# Side-chain swaps in a minibinder against a hydrogenase maturation protease

The target was a hydrogenase maturation protease from Pseudomonadota.

Target sequence: MTTLVLGIGNTLLSDEGVGVHVISQLQALGNLPDNVTLMDGGTLSFILAGSIEDAENLIVIDAADLQCAPGTVQTFIGEDMDRFLGANRKFSVHEVGLLDLMAVAHLAGHLPVRRALIGIQPHLLDWGDAPSPAVAAAIPQACNMALNLIGEWQ

Starting minibinder, 92 residues: SAEEFLKAMKEAYEKVKDDPEEARKYLIENKDELREDYGGDDDDEEGFQAYIDELAANPSALYVAIFSLLVGRFPEEAEEALDEIAESAINQ

Structure prediction before any mutation:
């Protein structure tokens, strides 16, 4: 397995679930290279550590505070991803964050050599089972950006 | 003190990584913290025990679980360690 596309978030909290929705749309499109694995990471768990460490290429799709208009999509590649996660890290004894999983992967010597975050600016993070209109409209763009990276990293 | 955190993490991992019974024992001793990560129903004890078994048998997951438990105990040292890890990744 050489490329992991990981969507994260809670689909019960409106725009927080956008990463998982992008994974669902990529799954529905199909026709991906055999070496690409699409994964619904939910709100993350220690169990995902092995999947991240085994991937040569990692694409993470998640809601992110880009300080931009809702529905804005930005891609952070390699060290830019690492810097973005470091600047926006969340510290909690009760949650595993993406930064934690990547930090431990790095300590283990298995940080994916090619890695990217596709961040989508949320509007609404309250209870709700669907993205807000601005974020929903961004899902096709996020899918296209993921497909481009998948193609570039073949 | 970031060095002390990383050393404690590696020592804990090395002690249990090759001994699933010791890994399971270590995880059970810290089960209250691990229930938060599991996220399942409090009533699903069978599911939680299967989760613990999976962590104990999965070296990558075990390492992250130990990291998370130590973060809870030494949060300032963990923050320093995360800063150093992030700097190392950026400077490669």
């Amino acid at each position: 397995m050489t490329t992991l596309v990981l969507g994260i978030g809670n689909t019960l909290l409106s725009d927080e679930g956008v990463g998982v929705h992008v994974i669902s749309q990529l799954q529905a499109l199909g026709n991906l290279p055999d070496n690409v694995t699409l994964m619904d990471g939910g709100t993350l768990s220690f169990i995902l550590a092995g999947s991240i460490e085994d991937a040569e290429n990692l694409i993470v799709i998640d809601a992110a505070d880009l300080q931009c208009a809702p529905g804005t999509v930005q891609t952070f590649i390699g060290e830019d991803m690492d810097r973005f996660l470091g600047a926006n890290r969340k510290f909690s004894v009760h949650e595993v964050g993406l930064l934690d999983l990547m930090a431990v992967a790095h300590l283990a010597g298995h940080l994916p050599v090619r890695r990217a975050l596709i961040g989508i600016q949320p509007h609404l993070l309250d209870w709700g089972d669907a993205p807000s209109p601005a974020v929903a409209a961004a899902i096709p763009q996020a899918c296209n950006m993921a497909l481009n990276l998948i193609g570039e990293w073949q | 003190s970031a060095e002390e955190f990383l050393k404690a993490m590696k020592e804990a991992y090395e002690k249990v990584k090759d001994d699933p019974e010791e890994a399971r024992k270590y995880l059970i001793e810290n089960k209250d913290e691990l229930r938060e990560d599991y996220g399942g129903d409090d009533d699903d004890e069978e599911g939680f025990q299967a989760y613990i078994d999976e962590l104990a048998a999965n070296p990558s997951a075990l390492y992250v679980a130990i990291f998370s438990l130590l973060v809870g105990r030494f949060p300032e040292e963990a923050e320093e360690a995360l800063d150093e890890i992030a700097e190392s990744a950026i400077n490669q």

All structures and binding effects described here were computed, and none was measured in an experiment.

## Trial 1: G72P

Proline replaced Gly72, which lay in binder helix 4 and only grazed target Val93. The calculation disfavored the swap, and the starting design remained the incumbent, the best design so far. Pro72 could not be placed reliably, so its contacts offered no explanation. Proline lacks a backbone amide hydrogen and may have disturbed the helix.

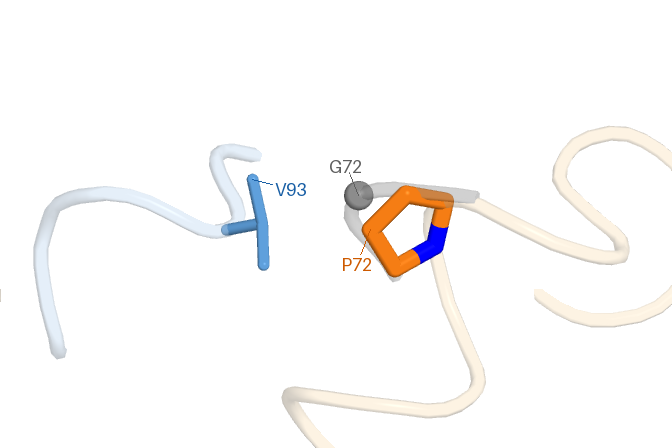
G72P beside target Val93, with the old residue in gray, the new one in orange and the target's residues in blue. Here and below, any dashes link polar atoms that lie close in one sampled model; the description keeps to bonds found in a majority of the models.

## Trial 2: V71K

Val71, also in binder helix 4, rested against target Phe91 before it was swapped for lysine. The variant was predicted to bind much more tightly and became the incumbent.

Lys71 kept the contact with target Phe91, reached Val93, hydrogen-bonded to the backbone of Ser92 and Glu95, and formed a salt bridge with Asp100. Elsewhere, binder Asp37 picked up target Ser45, and binder Ala89 met target His106. The likely benefit was a polar side chain among loop backbone groups and a carboxylate, to which valine could offer no hydrogen bonds.

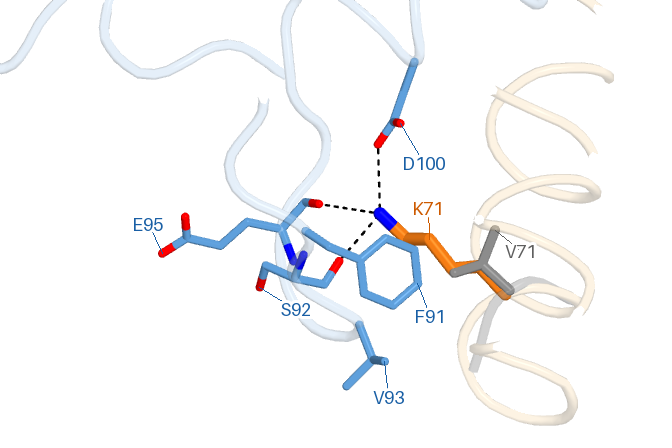
V71K with target Phe91, Ser92, Val93, Glu95 and Asp100.

## Trial 3: D37F

In binder helix 2, Asp37 touched target Ser45 and Phe46. Phenylalanine in its place was favored by the calculation and was carried forward.

Phe37 lay against target Phe46, His94, Glu95 and Val96. Binder Leu55 lost target Ile47, and binder Val64 lost target Ala49. An aromatic ring probably covered this partly nonpolar patch better than a small, charged side chain, enough to outweigh those losses.

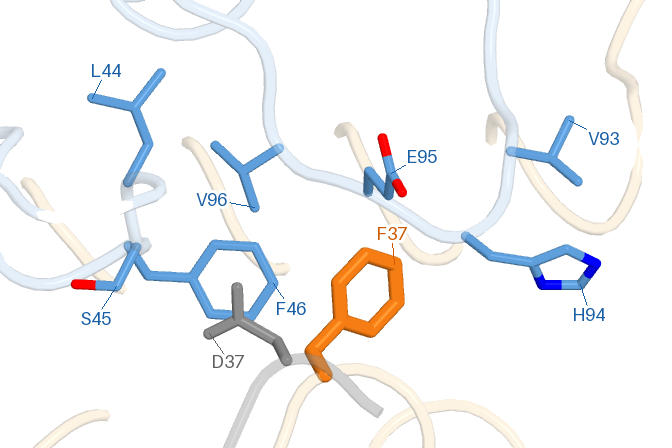
D37F with target Ser45, Phe46, His94, Glu95 and Val96.

## Trial 4: A89Q

Ala89 in binder helix 5, which touched target His106, was changed to glutamine. The swap was predicted to be tolerated without gain, and alanine stayed. Gln89 hydrogen-bonded to target Asp82 and contacted His106 and Leu111, while binder Ile90 lost target Asp82. The added contacts may simply have offset that loss.

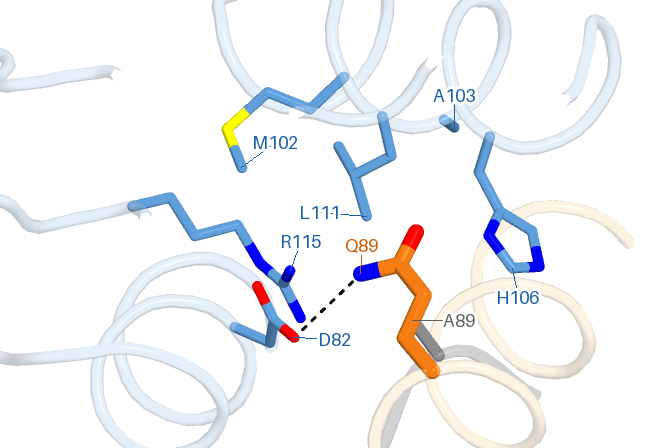
A89Q near target Asp82, His106 and Leu111.

## Trial 5: V64F

Phenylalanine replaced Val64 of binder helix 4, which nestled among target Phe46, Leu101 and Val104. By the score, the result was far inferior to the incumbent, and it was dropped.

Phe64 retained those neighbors and added target Ala49, Val96 and Asp100. Binder Tyr63 gained target Leu107 and binder Leu82 gained target Asp100, but binder Lys71 lost its hydrogen bond to the target Glu95 backbone. The ring was probably too large for a space that valine already filled, so the extra contacts may have reflected crowding.

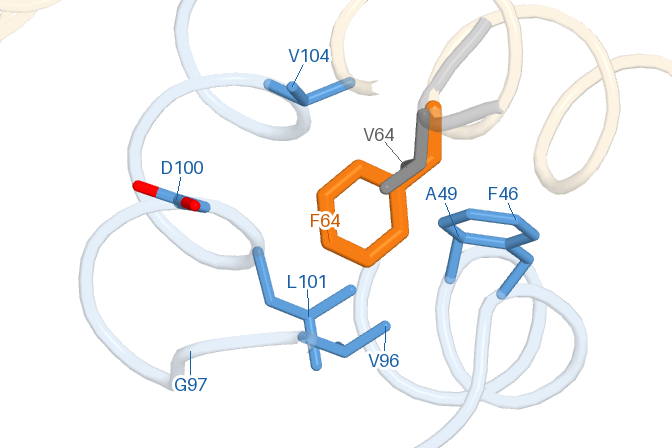
V64F among target Phe46, Ala49, Val96, Asp100, Leu101 and Val104.

## Trial 6: A86L

Ala86 in binder helix 5 had no consistent contact with the target. A swap to leucine was predicted to be advantageous, and it joined V71K and D37F in the incumbent.

Leu86 reached target Asp82, although the hydrogen bond from binder Lys71 to the target Glu95 backbone disappeared. The longer side chain plausibly filled a gap that alanine had left open while still suiting a helix.

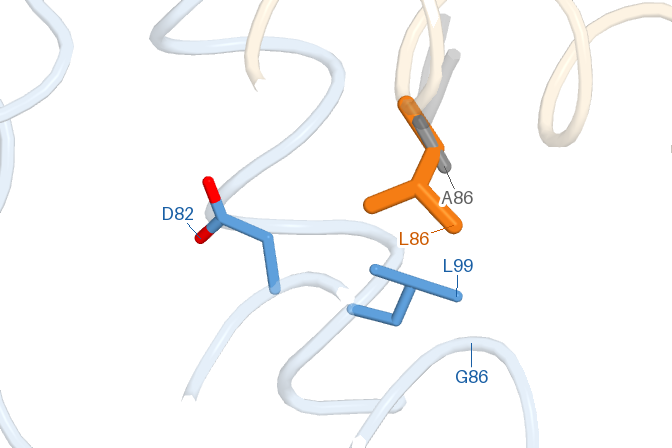
A86L with target Asp82, Gly86 and Leu99.

## Trial 7: K71N

Binder Lys71 now hydrogen-bonded to the target Ser92 backbone, touched Val93 and paired with Asp100. With asparagine there, predicted binding was about the same, and lysine was retained. Asn71 kept only the bond to Ser92. This suggested that the salt bridge was dispensable and that the earlier gain over valine owed more to polarity than to charge.

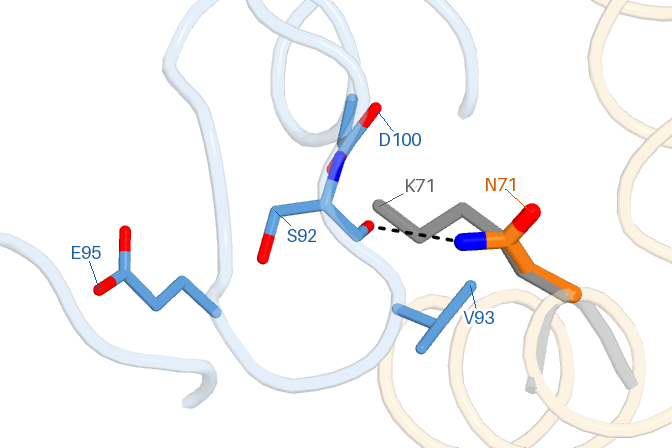
K71N with target Ser92, Val93, Glu95 and Asp100.

## Trial 8: E54V

Valine replaced Glu54, which leaned on target Ile47 from binder helix 3. The calculation had no clear preference, so the incumbent stood. Val54 only brushed Ile47, while binder Lys71 regained its bond to the target Glu95 backbone. The contact at position 54 appeared to contribute little.

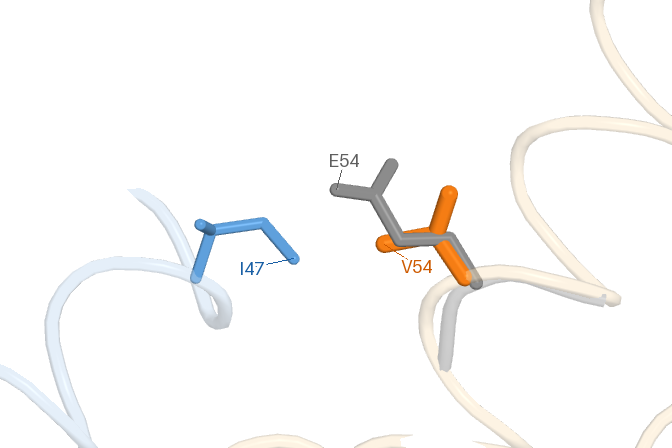
E54V beside target Ile47.

## Trial 9: I90R

Ile90 in binder helix 5 lay against target Glu79, Asp82 and Arg83. The arginine variant was predicted to bind more weakly and was set aside.

Arg90 still touched target Glu79 but brought its positive charge close to target Arg83. Binder Leu86 also shifted from target Asp82 to Leu99. Charge repulsion, together with the loss of isoleucine's packing, was the likely cost.

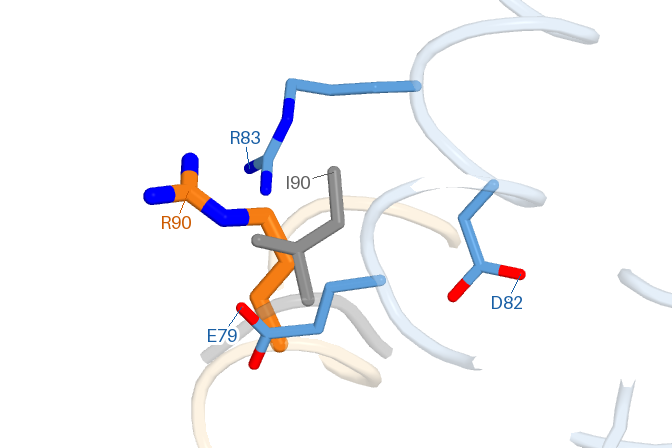
I90R with target Glu79, Asp82 and Arg83.

## Trial 10: L82W

Leu82 in binder helix 5 made only glancing contact with target Arg89, Leu99, Asp100 and Ala103. Swapping it for tryptophan was predicted to be damaging, and leucine stayed.

Trp82 pressed against target Arg89, Phe91, Leu99 and Asp100 and hydrogen-bonded to Asp100. These contacts did not explain the decline, though the bulky ring may have been hard to fit beside the target loop.

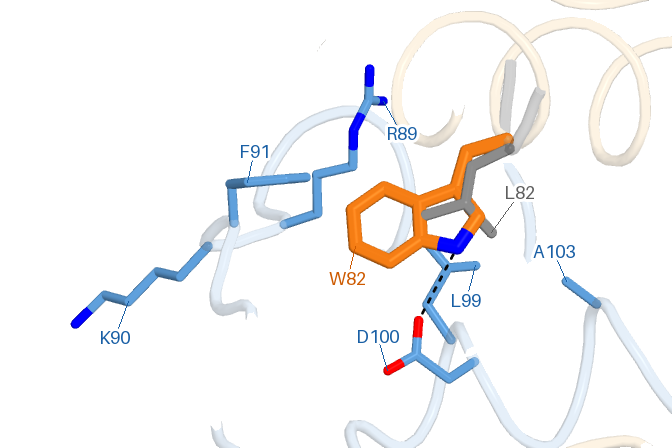
L82W among target Arg89, Phe91, Leu99, Asp100 and Ala103.

## Trial 11: L86I

Binder Leu86, in contact with target Asp82, was exchanged for its isomer isoleucine. The two were about level by the score, and the incumbent kept leucine. Ile86 touched both Asp82 and Leu99 of the target. An aliphatic side chain larger than alanine seemed sufficient, wherever it branched.

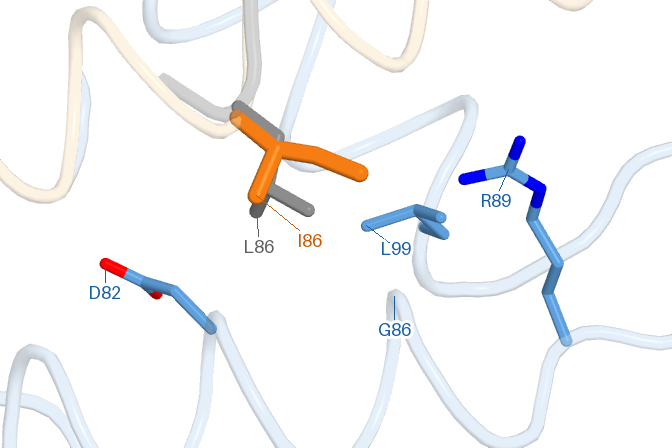
L86I with target Asp82, Gly86, Arg89 and Leu99.

## Trial 12: F37Y

Tyrosine added a hydroxyl to the ring of binder Phe37, which covered target Phe46, His94, Glu95 and Val96. Predicted binding hardly moved, and the swap was not adopted.

Tyr37 preserved these contacts and hydrogen-bonded to the target His94 backbone, and binder Glu33 also gained a hydrogen bond to His94. The ring probably supplied most of the benefit, with the new bonds doing little more than replacing bonds to water.

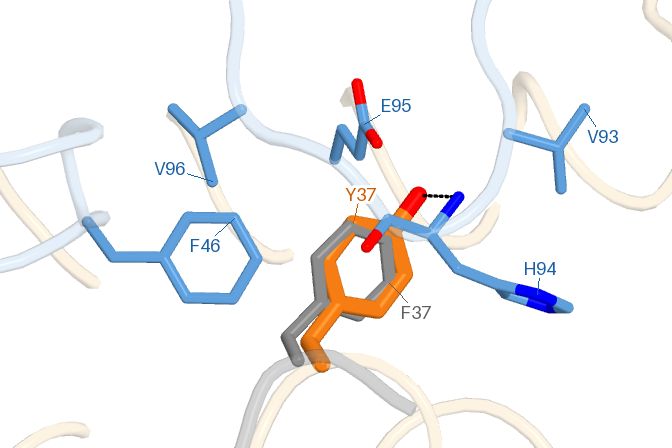
F37Y with target Phe46, His94, Glu95 and Val96.

## Trial 13: M9I

From binder helix 1, Met9 reached target Val104 and Leu107. Isoleucine was predicted to be tolerated but no better, leaving the incumbent unchanged. Ile9 made no lasting contact with the target, which implied that methionine's contacts were a minor part of the interface.

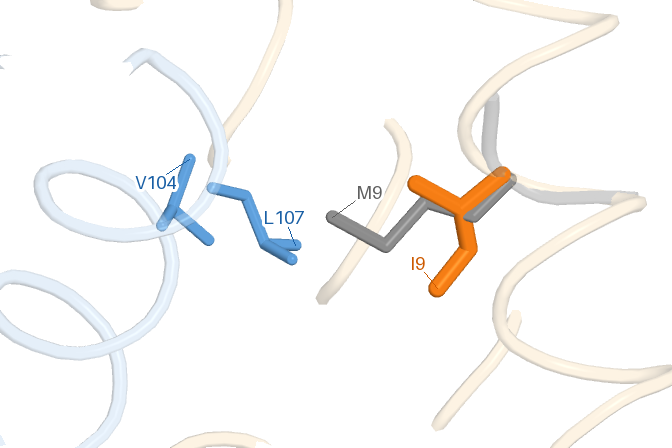
M9I near target Val104 and Leu107.

## Trial 14: K71Q

Glutamine replaced binder Lys71, which engaged the target Ser92 backbone, Val93 and Asp100. The calculation neither favored nor disfavored it, and lysine remained.

Gln71 merely skimmed target Asp100, so even the Ser92 hydrogen bond appeared unnecessary. The contacts did not explain why lysine, asparagine and glutamine fared alike. All are polar and lack valine's branch next to the backbone, and either property may have mattered.

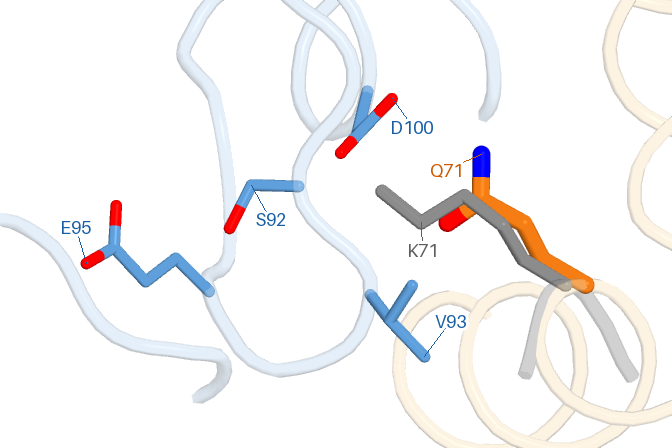
K71Q with target Ser92, Val93, Glu95 and Asp100.

## Trial 15: Y63M

Tyr63 in binder helix 4 spanned target Val104, Leu107 and Ala108. The methionine variant was predicted to bind about as tightly and was not carried forward. Met63 held target Val104 and Leu107, while binder Met9 lost both. A flexible nonpolar chain apparently served this patch as well as a ring.

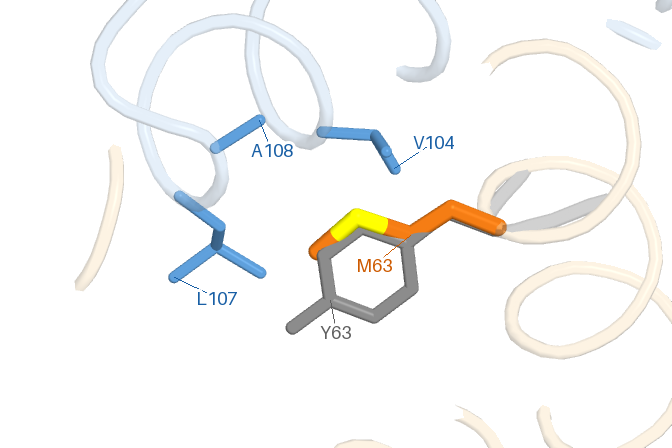
Y63M with target Val104, Leu107 and Ala108.

## Trial 16: S88E

Ser88 in binder helix 5, hydrogen-bonded to target His106, was changed to glutamate. The swap was neutral by the score, and the incumbent stood.

Glu88 had only slight contact with target His106, and the backbone of binder Ala89 lost its hydrogen bond to that histidine. Binder Lys71 recovered its bond to the target Glu95 backbone. Either the changes balanced or the bonds to His106 were worth little.

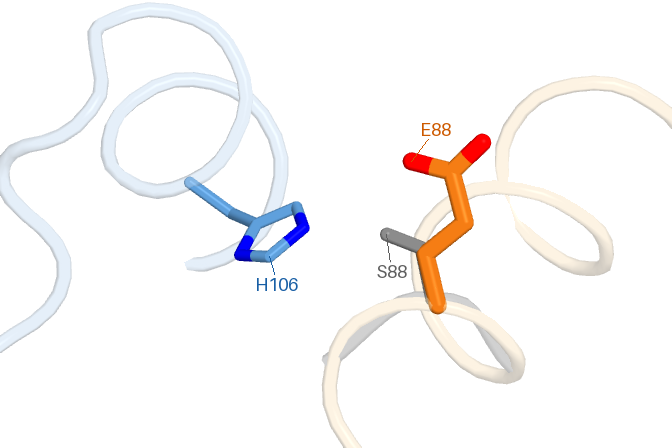
S88E beside target His106.

## Final design: V71K+D37F+A86L

The best design overall carried V71K+D37F+A86L. It was predicted to bind much more tightly than the starting design, and its interface was modelled with confidence.

Final sequence: SAEEFLKAMKEAYEKVKDDPEEARKYLIENKDELREFYGGDDDDEEGFQAYIDELAANPSALYVAIFSLLKGRFPEEAEEALDEILESAINQ

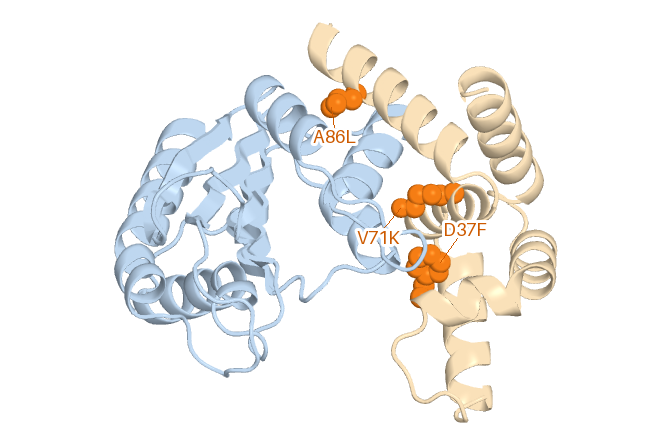
The whole final complex, with the target in pale blue, the binder in pale orange and the side chains of V71K+D37F+A86L as orange spheres.

## What the predictions favored against this target

The modelled interface centered on binder helix 4, where Ala61, Tyr63, Val64, Ala65, Phe67 and Ser68 covered the nonpolar surface around target Phe46 and Val104. Around this core, the predictions favored an aromatic ring at binder position 37, either phenylalanine or tyrosine, against target Phe46 and the His94 to Val96 loop. They also favored leucine or isoleucine at binder position 86, next to target Asp82. The largest predicted gain came at binder position 71, facing target Ser92 and Asp100, where lysine outperformed valine and was later matched by the uncharged polar residues asparagine and glutamine.

The predictions favored keeping valine at binder position 64, leucine at 82 and isoleucine at 90. The swaps to avoid were a bulky ring at 64 above all, tryptophan at 82, arginine at 90 beside target Arg83, and proline at 72. Binder positions 9, 54, 63, 88 and 89 each tolerated the one alternative tried. Overall, a side chain of suitable size and polarity was a better guide to predicted binding than added contacts or hydrogen bonds.